# Reshaping a minibinder for a CHCH domain-containing protein

The target was a CHCH domain-containing protein from Streptophyta.

Target sequence: MSSTVDAAGEPIPTSAVLMAAAKHITQRCRAENVAFIKCKKKDANPEKCLDKGRQVTSCVLNLLKELHQKCPKEMDAYAGCMNYYTNEFDLCRKEQEAFEKASLLSK

Starting binder sequence: NSEIKEFLEKSIDKIESKEEIKKLAKELMSKVSKADLSRDEKISLMSLIGAAPFAKSVEEAIEILKNIKEFFN

In silico complex, binder last:
């Protein structure tokens, strides 16, 4: 299935969905990602970094939900294209441009 | 997880272009999505992998990939 949400409307963070929203996630959630990676680097014990991992997941899922609420057709189209072509960016440029315009992504 | 670390070690040194970054991101994304990792770990790693093709330079993309590699120390 290439849908970006499940039957309950909650975001499904597949590789295609995460690749489609990668620029947005970088702008909003990079600090959480960096903190989690640094924690994992310092301590192999997964219990020590559980809170930081949950912070990443919360930030990403909240962002994906906001994006789907704002531009569901464009998000589904871009993520669907990326899923079909196995994350081949150059084959999904039209969908990428539409999603980035609809989501008001700068640059 | 040792497969992913070895893949990155062999791949990062060969990168000279954004096209190689895009190809590596596709392969790495597939490997991470199938790996025995927690949900939080997969979301974090896949988000970083997705950022690499959009980095402002090849050097920034390599930095992102090195951070991913260090996850598997």

All structures and binding outcomes here were computed rather than measured, so read each as a prediction.

## Helix 3 and its neighbors

The first mutant was I43→F/S44→A/K56→M. In the binder's helix 3, I43 rested against target P13, T57 and V60, while S44 hydrogen-bonded to target N33 and touched F36. K56, in a binder loop, had no steady partner. Versus the starting design, this mutant was predicted to be the weaker binder. The phenylalanine also reached target L18 and L61, but the alanine lost the hydrogen bond. Either the missing bond or an oversized ring could have been responsible.

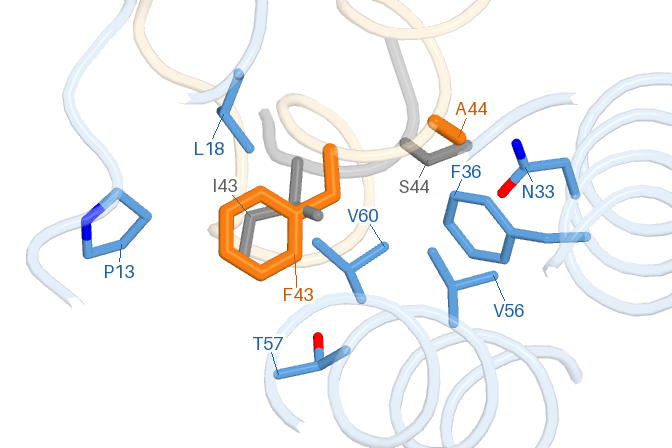
I43→F and S44→A near target P13, N33, F36 and V60, with old side chains in gray, new ones in orange and target residues in blue. These views use one predicted model apiece and draw its polar contacts as dashes; only those that persist from model to model count as bonds in the text.

I43→F/N73→D paired the same isoleucine replacement with a change at the binder's tail, where N73 grazed target K41. The modeled complex appeared less stable than the starting one. The ring again added target L18 and L61, and D73 held no steady contact. Two setbacks sharing I43→F suggested that this site preferred a compact side chain, although the mutation was never tested alone.

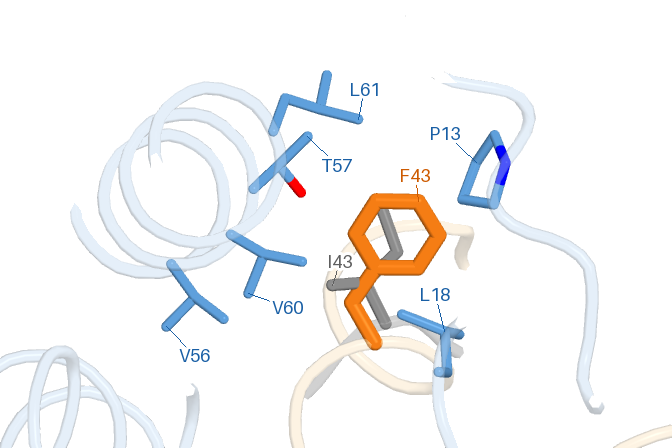
I43→F among target P13, L18, T57, V60 and L61.

In E19→K/M46→Q, the binder's E19 on helix 2 had sat near the like charge of target D90, and M46 had leaned on target S15 and L18. Set against the starting design, the mutant's predicted binding was indistinguishable. The lysine found no partner, and the glutamine kept both of methionine's contacts. The charge repulsion may have cost little to begin with.

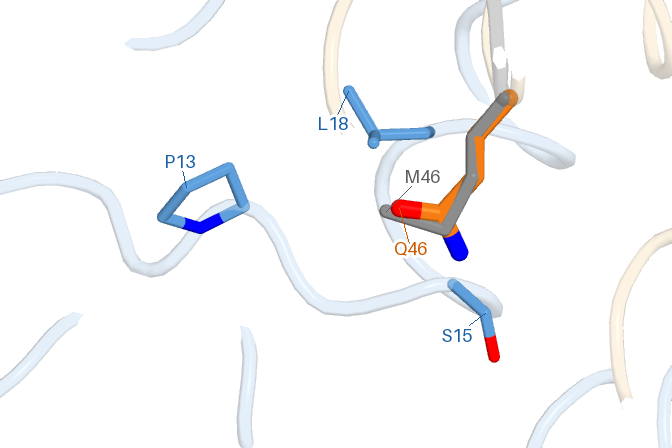
M46→Q beside target P13, S15 and L18.

Next came K22→Q/V32→I/K69→I. Binder K22 lay against target F89 and formed a salt bridge with D90, while the other two positions had no lasting contact. Incorporating these mutations was not expected to alter affinity. The glutamine still touched target F89 but gave up the bridge, which was perhaps worth little, as is common for charge pairs exposed to water.

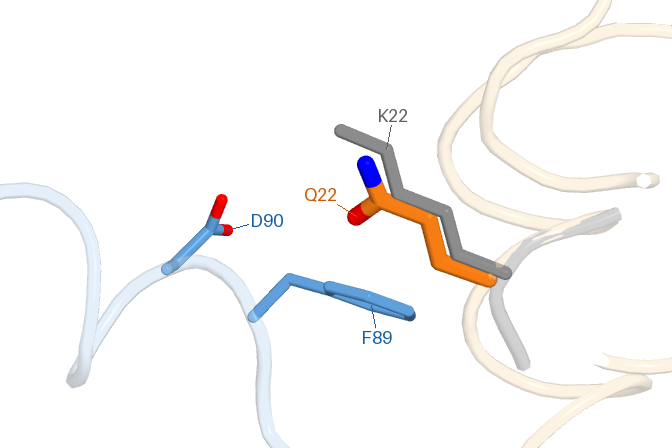
K22→Q beside target F89 and D90.

R39→H/L48→I changed two helix 3 residues: R39 brushed target P13 and L61, and L48 sat against target N33 and I37. Versus the starting design, this was predicted to be an equally good binder. The histidine stayed marginal and the isoleucine kept both of leucine's partners, consistent with one aliphatic side chain standing in for another.

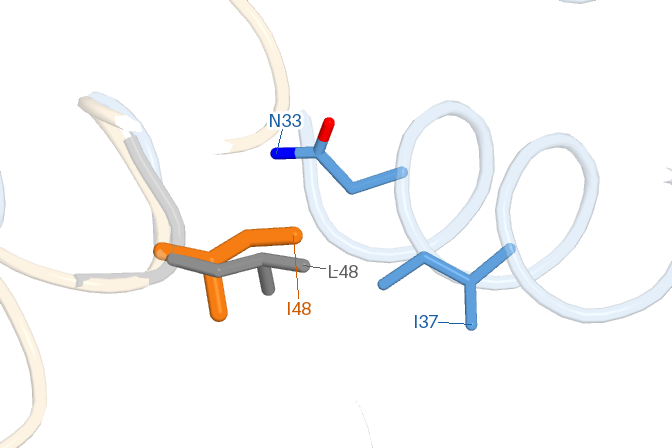
L48→I next to target N33 and I37.

## The two ends of helix 3

In G50→M/F54→M, binder G50 had only skimmed target M19 and A22, while F54 had nestled against target A22, K23 and F89. The modeled complex appeared far less stable than the starting one. M50 pressed on target M19, and M54 retained only target K23. Binder M29 and I43 also lost contacts, so a long side chain in glycine's tight space may have pushed the surfaces out of register.

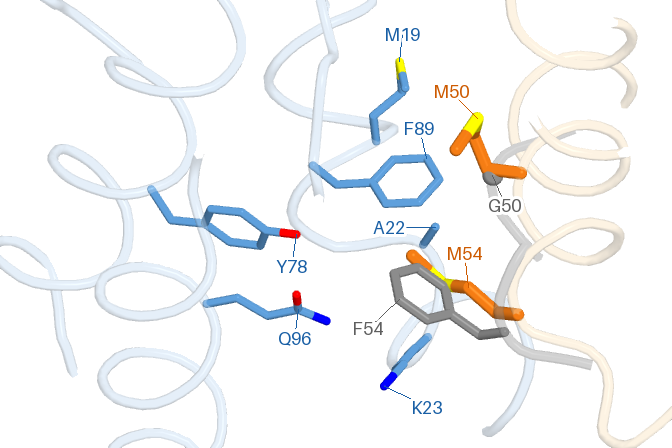
G50→M and F54→M near target M19, A22, K23 and F89.

L45→I/F54→P replaced the same phenylalanine along with binder L45, which lightly touched target I37. Compared with the starting design, predicted binding was about the same. The proline held on to target K23 and F89, and I45 made no steady contact. Proline often disrupts helices, but it may have been tolerated here because it sat near the helix end and still reached target F89.

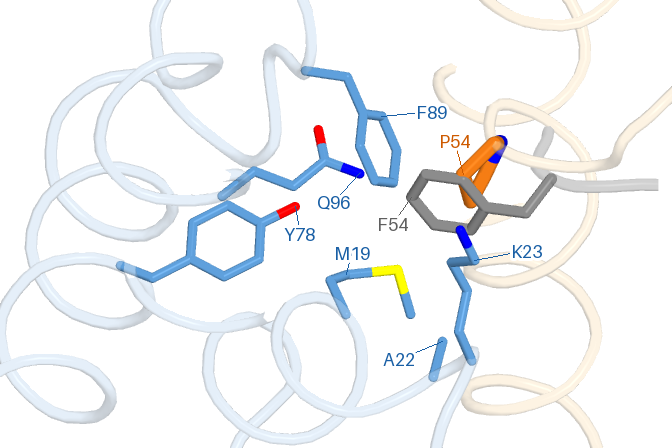
F54→P near target A22, K23 and F89.

D40→L/F54→L/I64→K changed F54 again, together with binder D40, which touched target G53 and hydrogen-bonded to T57, and binder I64, which had no steady partner. These mutations were expected to reduce affinity, so the starting design remained the best design so far. L40 touched target T57 without the hydrogen bond, and L54 lost target F89. Either loss could have mattered.

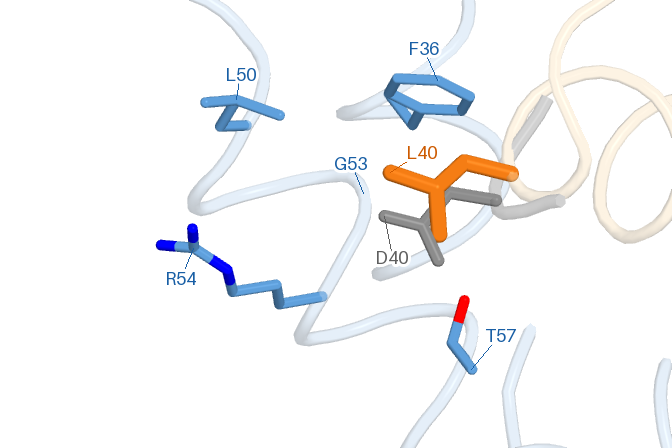
D40→L near target G53, R54 and T57.

## The target's loop and helical face

In K14→R/K26→R/A51→E, binder K14 had no steady contact. K26, on helix 2, lay against target loop residues N87 and E88, forming a salt bridge with the latter, and A51 grazed target A22 and T26. Versus the starting design, this mutant was predicted to be the stronger binder, and it became the best design so far. R26 kept lysine's contacts and added a hydrogen bond to the backbone of target T86, plausibly because arginine's broad tip can donate in several directions. E51 settled against target T26 and paired with R30. The credit could not be divided among the mutations.

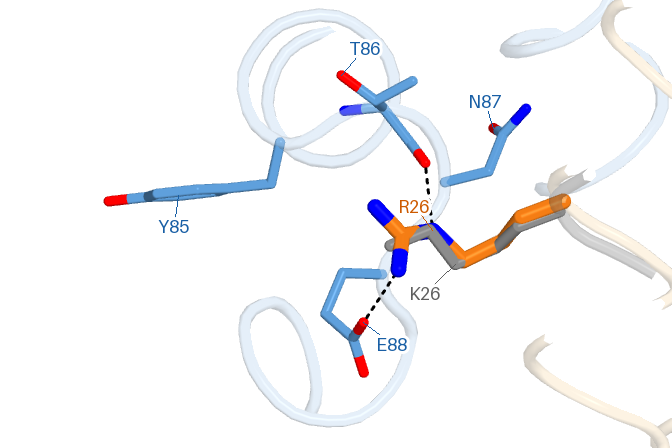
K26→R beside target Y85, T86, N87 and E88.

D40→G/F71→M was built on that design, where D40 touched target G53 and R54 and hydrogen-bonded to T57, and F71 on helix 4 covered target F36, I37 and K40. The modeled complex appeared less stable than with the best design so far. The methionine kept all of phenylalanine's partners, but the glycine hardly reached the target. Losing the hydrogen bond again, now with helix-weakening glycine, was a likely cause.

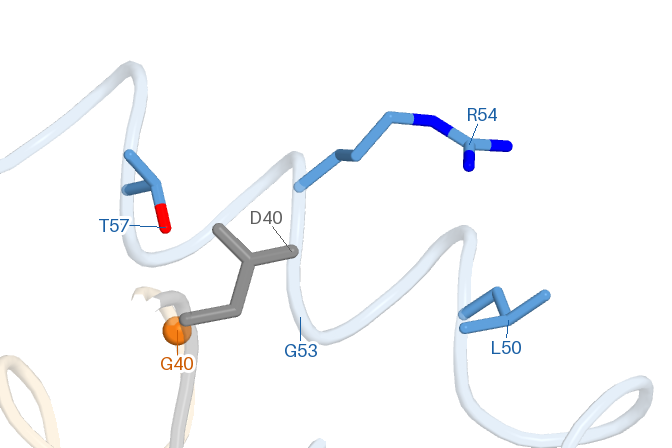
D40→G near target G53, R54 and T57.

N1→S/S47→M altered the binder's first residue, which had no steady partner, and S47 in the middle of helix 3, which only brushed target L18, I25, N33 and V60. Set against the best design so far, its predicted binding was far superior, and both mutations were carried forward. M47 fitted against target I25, C29, N33 and V60, while binder M29 gained target N87 and F89. Since S1 still made no steady contact, the likeliest explanation was that flexible, nonpolar methionine filled a largely hydrophobic hollow that serine had left open.

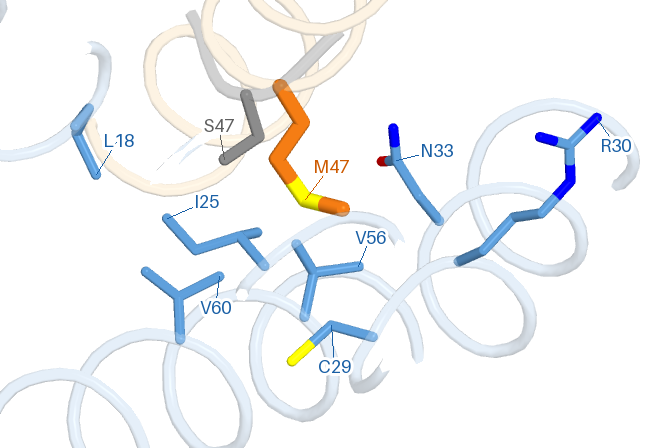
S47→M among target I25, C29, N33 and V60.

In M46→Q/E70→D, binder M46 had by now been touching target S15, L18 and M19, while E70 had only glanced off target K41. The pair was not expected to alter affinity, and it was not kept. Q46 retained only target L18, and D70 formed a salt bridge with target K41. The effects may have canceled, or both may have been small.

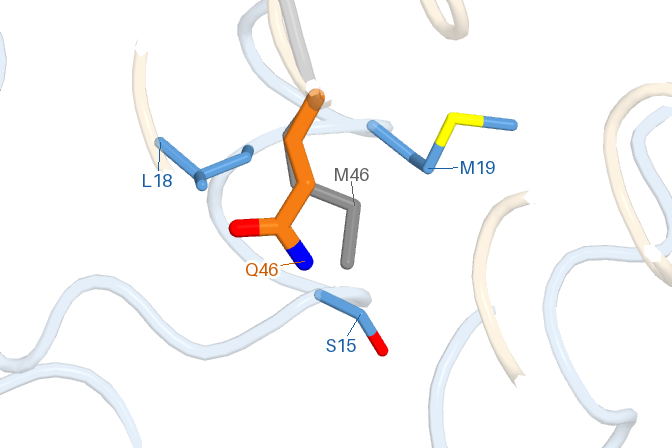
M46→Q beside target S15, L18 and M19.

E41→D/S44→A shortened two helix 3 side chains. E41 rested on target F36 and bridged to K40, while S44 touched target F36 and made both side-chain and backbone hydrogen bonds with N33. Versus the best design so far, this was predicted to be the weaker binder. D41 kept the bridge but lost target F36, and A44 kept only the backbone bond to target N33. Both mutants carrying S44→A had fared worse, hinting that the hydroxyl mattered, though neither isolated it.

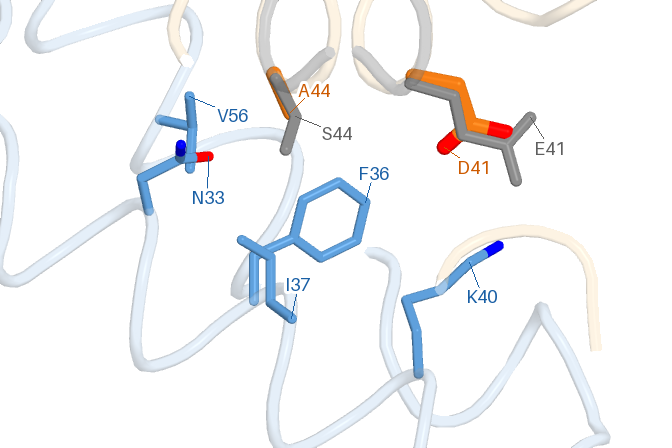
E41→D and S44→A near target N33, F36 and K40.

## Around target F89 and K41

In P53→A/N67→E, binder P53 had sat against target F89, and N67 on helix 4 had lacked a steady partner. The modeled complex appeared more stable than with the best design so far, and both mutations were kept. A53 still touched target F89, E67 formed a salt bridge with target K41, and binder F54 regained target A22. The new charge pair, a more relaxed helix or both may have helped. Binder E51 lost its bridge to target R30, suggesting that it was dispensable.

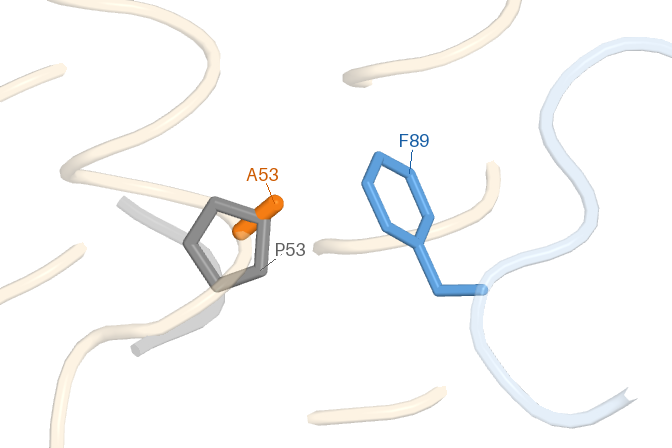
P53→A beside target F89.

R26→N/L48→K replaced binder R26, which spanned target T86 through F89, and L48, which leaned on target I37. Set against the best design so far, its predicted binding was inferior. N26 kept the backbone hydrogen bond to target T86 but lost the rest, including the E88 salt bridge, while K48 still touched target I37. Short, neutral asparagine probably could not cover the loop, though placing a charge beside isoleucine may also have hurt.

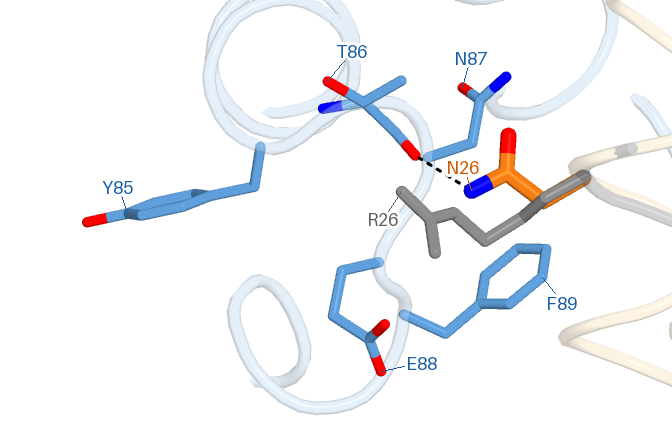
R26→N near target T86, N87, E88 and F89.

R26→K/M29→E/E51→L changed the same arginine, plus binder M29, which touched target M19, N87 and F89, and binder E51, which touched target T26. Incorporating them was expected to reduce affinity relative to the best design so far. K26 kept the bridge to target E88, and L51 stayed on target T26. E29 hydrogen-bonded to target S15 and N87 but left M19, and neither K26 nor E29 reached target F89. The new polar bonds apparently did not repay the lost nonpolar contact.

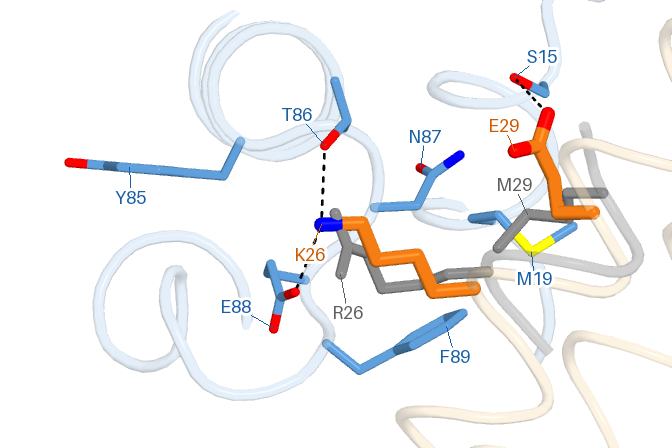
R26→K and M29→E near target S15, M19, N87, E88 and F89.

## The whole interface

The best design overall carried N1→S/K14→R/K26→R/S47→M/A51→E/P53→A/N67→E. It was predicted to bind far better than the starting design, with a confidently modeled interface.

Final binder sequence: SSEIKEFLEKSIDRIESKEEIKKLARELMSKVSKADLSRDEKISLMMLIGEAAFAKSVEEAIEILKEIKEFFN

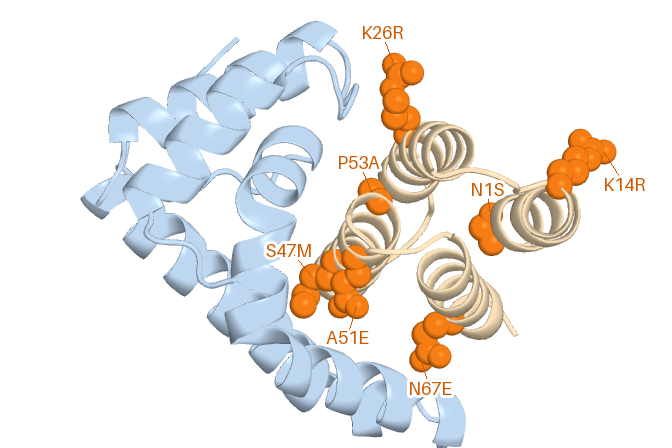
The final complex, with the target in pale blue, the binder in pale orange and side chains that differ from the start as orange spheres.

The predictions favored a binder whose helix 3 fitted closely against the target's helices. The largest gain came with methionine at binder position 47, facing target I25, C29 and V60. Around it, the favored residues were a compact isoleucine at 43, a tiny glycine at 50, and hydrogen-bonding D40 and S44 facing target T57 and N33. Binder position 54 accepted phenylalanine or proline, both of which reached target F89.

At the target's loop, the models favored a long, positive arginine at binder position 26 and a nonpolar methionine at 29, with alanine at 53 also touching target F89. On the other flank, binder glutamates at 41, 67 and 70 complemented target K40 and K41. Binder positions 22 and 46 tolerated glutamine.

The predictions disfavored mutants that added bulk at binder positions 43 or 50, removed the hydrogen-bonding groups at 40 or 44, shortened 26 or put a charge at 29. Each of those changes came with other mutations, so their individual costs remained inferences.